Side-chain swaps in a nanobody against a UPF0758 domain-containing protein

The target is a UPF0758 domain-containing protein from Deltaproteobacteria bacterium RBG_13_52_11.

Target sequence: MDTAPGQRWRHPGGKLRELGPKNLSDAELLAILISAGIKGKPAEKIAEEILARFGSFKGMVNQPLKKFLEIKGLGAVKIHRIAAAFEIARRMGGRQ

Starting nanobody, numbered sequentially along the chain: EVQLQASGGGLVQAGGSLRLSCAASRSSEKIYNMGWYRQAPGKQRELVASISRSGYTFYPDSVKGRFAISRDNAENTVYLQMNSLKPEDTAVYYCNTTTSTGQEFWGQGTQVTVSS

Co-folded model of the target and the binder:
């Protein structure tokens, strides 16, 4: 069932496959990196809380691990996936 | 493009309260997060409160329990209730919005001065 007007996708992985990555929100991209949520808190909700805490992808840069761990549902494995993705992005754009 | 109009700042004695508001212009763009930042002279701009579209709020320890953020999604307006104000809360306060793809918009700022 749709959670917002005009939305047909249940999860961001399906949306990425059907529409491509340029059509995903920042929260949806993070949700894909997080993969699964926890009971009562889907990955998109965890991603929403990350973005509210840090403001933007830019605001997440160089933040201590302990601040990420304060978000319920965000453990070391999920944080490592996010950190790896951000390092890949830094290497692609940081030398420019 | 989203334009932000902030108001409600001013001079207040320590222990007092202020309520800031910030209205976003009507836009086809979906506003995802709204927040308040502050910057005192010689310091970096810092987040003091944020609120997501679903109503999730975040506060740093320096203001937690004293400040409360709220939003009116129908009016695209965000509010900051500031209680138990201290001289160290003196700063220019800026409202901020972001879209779902991380595009940021900033208000002009409103001065808050807390006298001892």

Every structure and effect on binding below is a computed estimate, and none has been measured.

The first mutant, F58W+S100Q, is predicted to bind more tightly than the starting nanobody and becomes the current lead. In CDR2, W58 rests against target R53 as the phenylalanine did, offering a broader aromatic face. In CDR3, Q100 keeps the backbone-to-backbone hydrogen bond with target D26, while binder E104 gains contact with target S56. The larger ring may suit the arginine better, but neither swap can be credited alone.

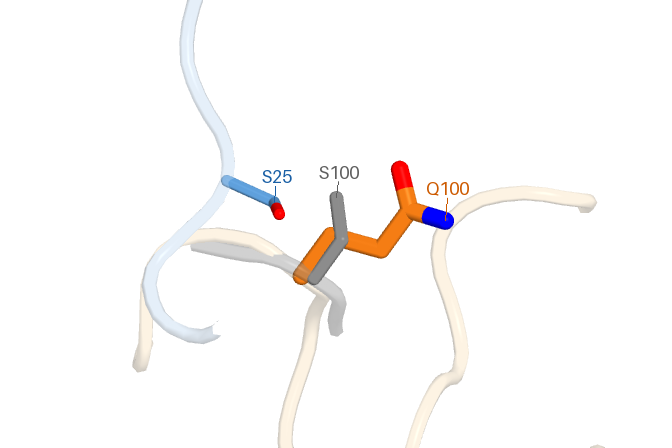
S100Q is shown near target S25, with the old side chain gray, the new one orange and the target blue. Here and below, any dashes link polar atoms that lie close in one sampled model; a bond that most other predictions lack is treated as absent in the text.

The S52R mutant's affinity is estimated to be higher than the current lead's, so this swap is carried forward too. The CDR2 serine hydrogen-bonds to target E48, whereas arginine forms salt bridges with both D26 and E48 and lies along target L51 and A52. A long, positive side chain seems well matched to acids beside a nonpolar patch. In CDR1, Y32 moves from target L51 to S25 and D26, and N33 from L51 to G55. Binder Q100 loses its backbone bond.

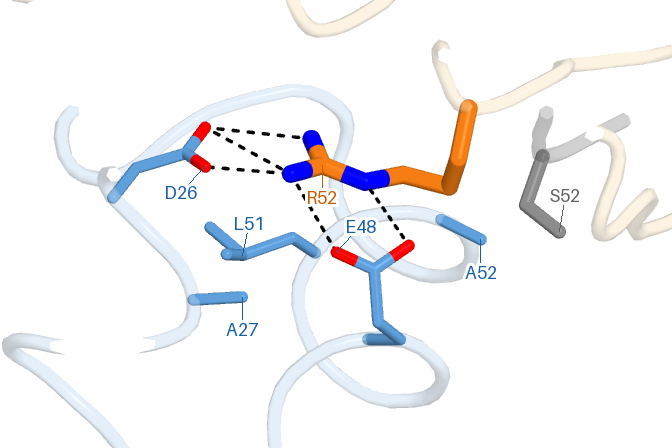
S52R is shown with target D26, A27, E48, L51 and A52.

With N33S, modelled binding drops sharply. Asparagine hydrogen-bonds to the backbone of target G55, which the shorter serine hardly reaches. Binder T98 also loses its bond to G55, and R52 its salt bridge to target D26. Binder Q100 and G102 gain backbone bonds to D26, but these apparently do not make up for the losses.

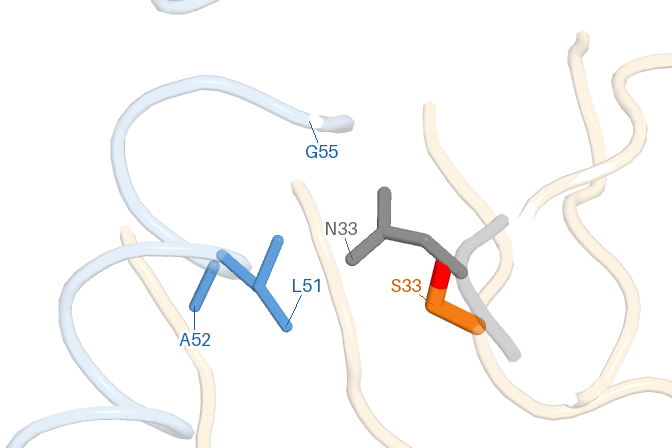
N33S is shown with target L51, A52 and G55.

The R52K+Y56N mutant is predicted to bind far worse and is set aside. It has no reliable placement on the target, so its contacts cannot be read. Lysine keeps the charge but lacks arginine's broad hydrogen-bonding tip, and asparagine removes a CDR2 ring that lies against target E49 and A52. Either swap, or both, could be responsible.

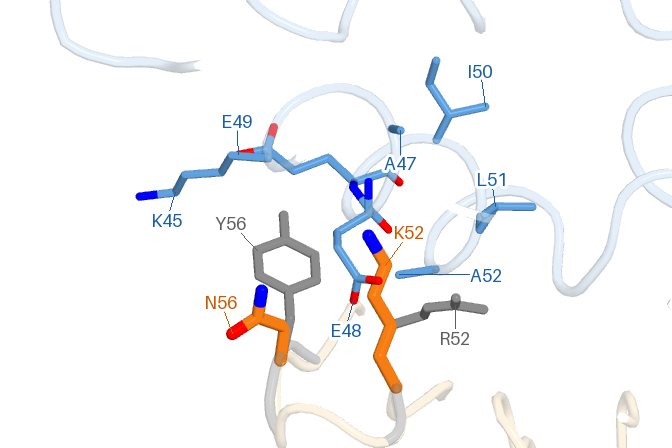
R52K+Y56N is laid onto the earlier pose, near target K45, E48, E49, L51 and A52.

When it comes to T98L, predicted binding gets worse. This CDR3 threonine touches target S56 and hydrogen-bonds to the backbone of G55. Leucine keeps the S56 contact but has no hydroxyl, so the lost bond is the likely cost.

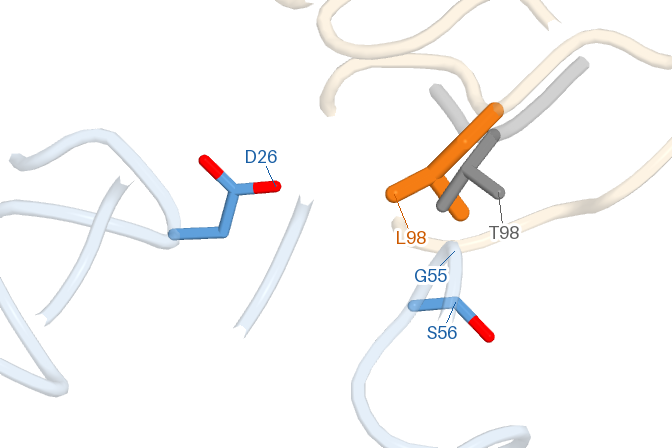
T98L is shown with target D26, G55 and S56.

Y56E is expected to bind much more loosely than the current lead. Where tyrosine covers target E49 and A52, the mutant yields no trustworthy arrangement of the complex. Glutamate removes the ring and would put a negative charge beside E49, both plausible penalties.

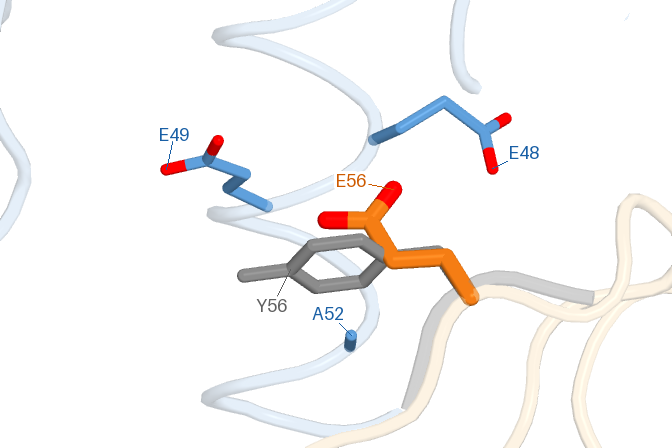
Y56E is laid onto the earlier pose, beside target E48, E49 and A52.

The W58N mutant's affinity is estimated to be far lower than the current lead's. Tryptophan spans target A52 and R53, and with asparagine the nanobody's position becomes uncertain. A small polar amide probably cannot replace that broad contact with the helix.

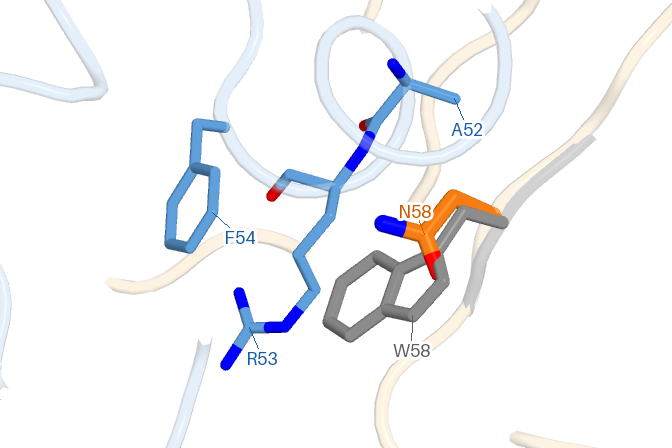
W58N is laid onto the earlier pose, near target A52, R53 and F54.

With W58K, computed binding falls steeply, again without a dependable bound structure. Lysine is long but has no flat face to lay over target A52 and R53, and its positive charge may also repel the arginine.

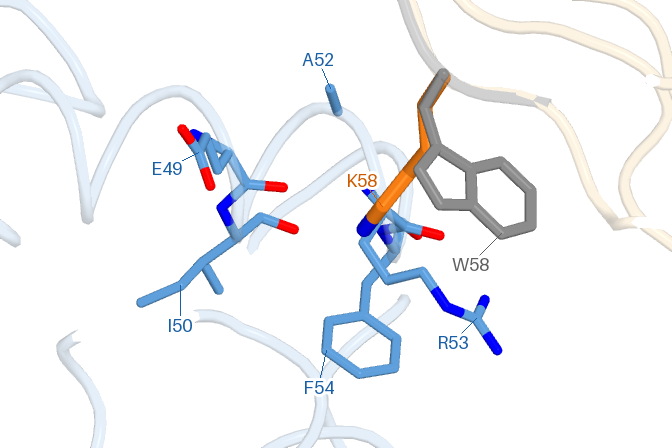
W58K is superimposed on the earlier pose, with target E49, A52, R53 and F54.

The R52E mutant is rejected, with much weaker predicted binding. No clear docking position emerges. The swap reverses the charge of a side chain that pairs with target D26 and E48, so attraction presumably turns into repulsion.

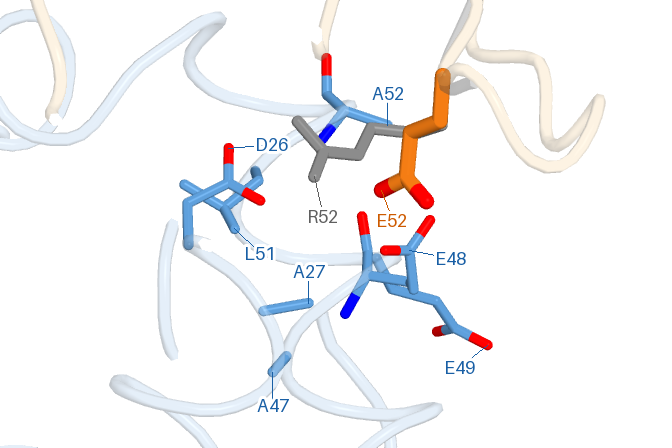
R52E is laid onto the earlier pose, among target D26, E48, L51 and A52.

As for Y56W, modelled binding gets worse. Tryptophan keeps the tyrosine's contact with target E49 but loses the one with A52. The setback is milder than with glutamate, suggesting that a ring helps here and that tyrosine's shape fits best of the three.

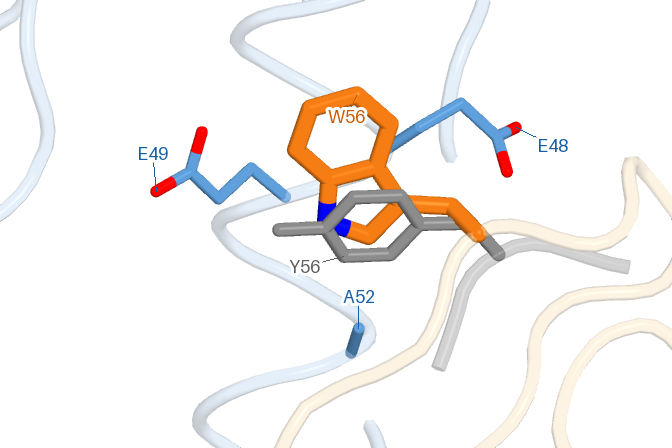
Y56W is shown with target E48, E49 and A52.

W58E is predicted to be far looser than the current lead. Glutamate could in principle pair with target R53, yet no convincing complex forms. With amide, positive and negative side chains all faring badly, the likeliest common cause is the loss of the aromatic surface over target A52 and R53.

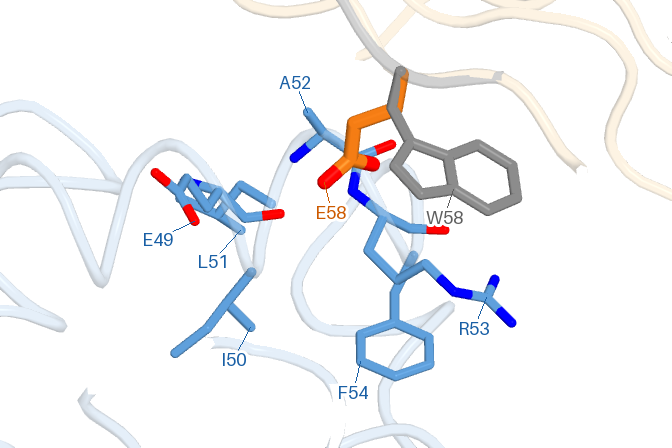
W58E is superimposed on the earlier pose, near target E49, A52, R53 and F54.

The Y32D mutant's affinity is estimated to be higher than the current lead's, and it takes over as lead. The CDR1 tyrosine presses against target S25 and D26, while aspartate only grazes S25. Binder Q100 and G102 regain their backbone bonds to D26. In exchange, binder R52 loses its salt bridge to D26, and T98 and E104 lose contacts with target S56. Less bulk at position 32 may let CDR3 settle against D26. Those backbone bonds cannot be the whole explanation, however, since N33S gains them too.

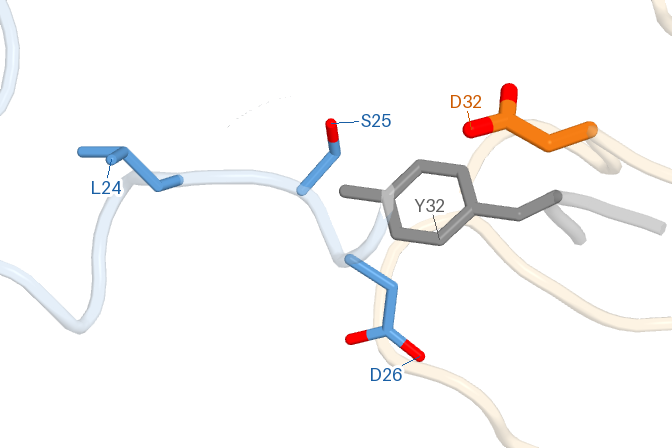
Y32D is shown with target L24, S25 and D26.

With G102E made on this new lead, predicted binding drops a long way. Glycine's backbone bond to target D26 disappears, as does that of binder Q100. The glutamate touches target S56 and F57 and bonds to the backbone of F57 and K58, and binder Y56 gains contacts with target E48 and E49. But the new carboxylate sits close to D26, and that repulsion, with the lost backbone bonds, probably outweighs the additions.

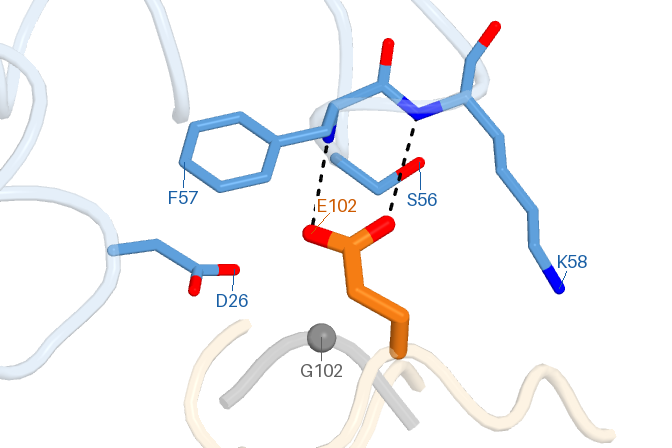
G102E is shown with target D26, S56, F57 and K58.

The N33D+G102E mutant is computed to bind far worse and is discarded. It gives no reliable structure to inspect. Binder N33 only brushes target L51, A52 and G55 in the current lead, and making it acidic does not rescue G102E. Because G102E is so costly alone, the separate effect of N33D is unknown.

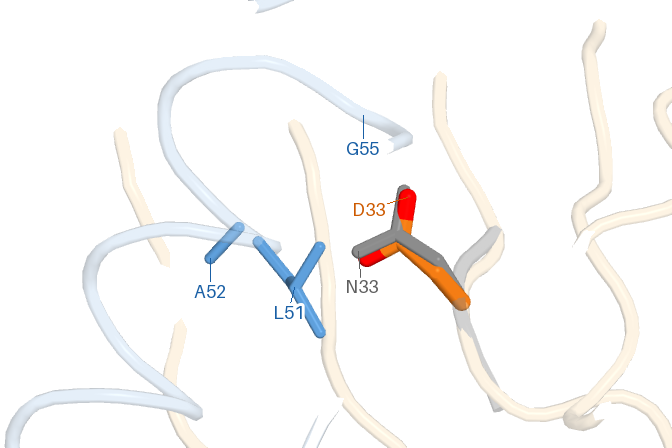
N33D is laid onto the earlier pose, beside target L51, A52 and G55.

When it comes to K30R, predicted binding stays about where it was, and the lead keeps its lysine. This CDR1 residue makes no consistent contact, and arginine merely skims target S25. A swap that preserves charge at the rim of the interface seems to have little to act on.

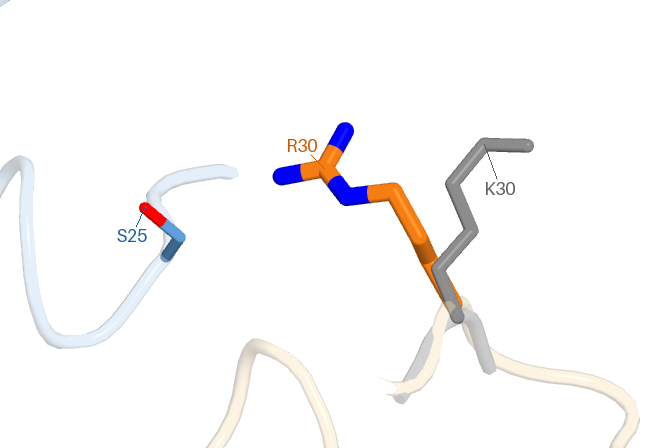
K30R is shown near target S25.

D32L is expected to bind more loosely than the current lead. Leucine sits against target S25, binder N33 bonds to the G55 backbone again, and R52 recovers its salt bridge to target D26. Meanwhile, binder Q100 and G102 lose their backbone bonds to D26. This resembles the arrangement with tyrosine and supports the inference that nonpolar bulk at position 32 competes with CDR3's hold on the target loop.

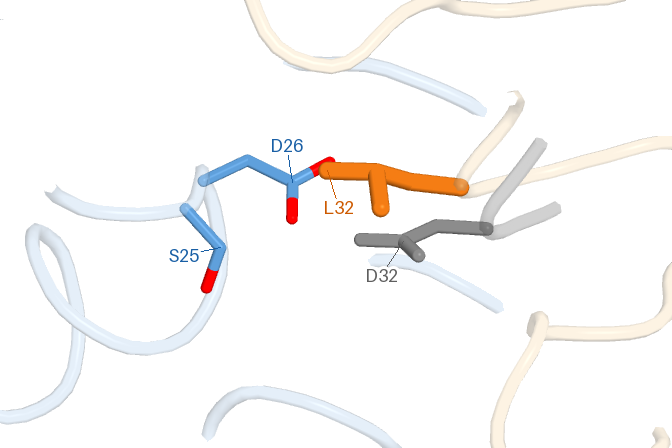
D32L is shown with target S25 and D26.

The W58D mutant's affinity is estimated to be far below the current lead's, and its placement is unresolved. As with glutamate, a charge opposite to that of target R53 appears to be no substitute for the ring's contact with A52 and R53.

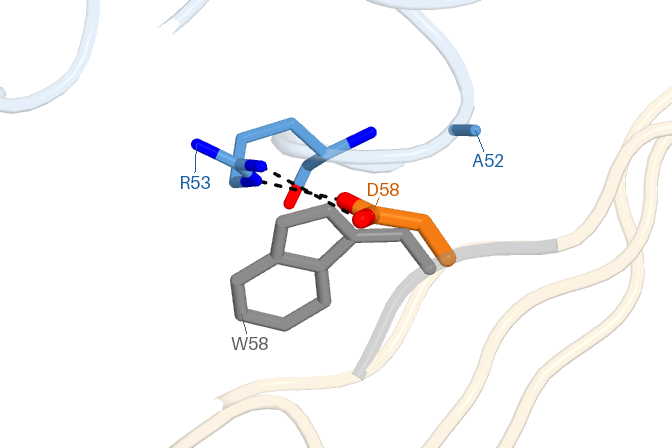
W58D is shown with target A52 and R53.

The best design overall carries Y32D+S52R+F58W+S100Q. It is predicted to bind far better than the starting nanobody, with a confidently modelled interface.

Final sequence: EVQLQASGGGLVQAGGSLRLSCAASRSSEKIDNMGWYRQAPGKQRELVASIRRSGYTWYPDSVKGRFAISRDNAENTVYLQMNSLKPEDTAVYYCNTTTQTGQEFWGQGTQVTVSS

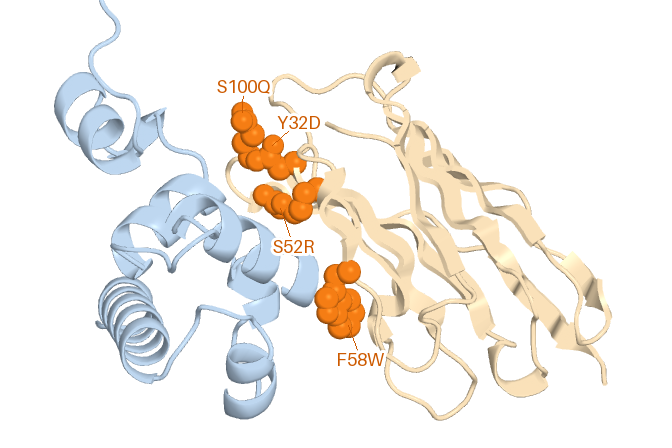
The whole final complex is shown with the target pale blue, the binder pale orange and the side chains that differ from the start as orange spheres.

The predictions favor a binder whose CDR2 covers the target helix from E48 to R53. That means arginine at binder position 52 to pair with target E48 and lie along L51 and A52, tyrosine at 56 over E49 and A52, and a large aromatic at 58 over A52 and R53. Binder S50 and S54, never varied here, add hydrogen bonds to the A52 backbone and to E48, respectively.

At the target's loops, the predictions favor hydrogen bonds involving the backbone: threonine at binder position 98 for target G55, and the main chain of Q100 and G102 for target D26. In CDR1, they prefer asparagine to serine at 33, and aspartate to tyrosine or leucine at 32. They argue against acids at binder positions 52, 56 and 102, which face the target's own acids, and against trading the ring at 58 for a polar or charged side chain.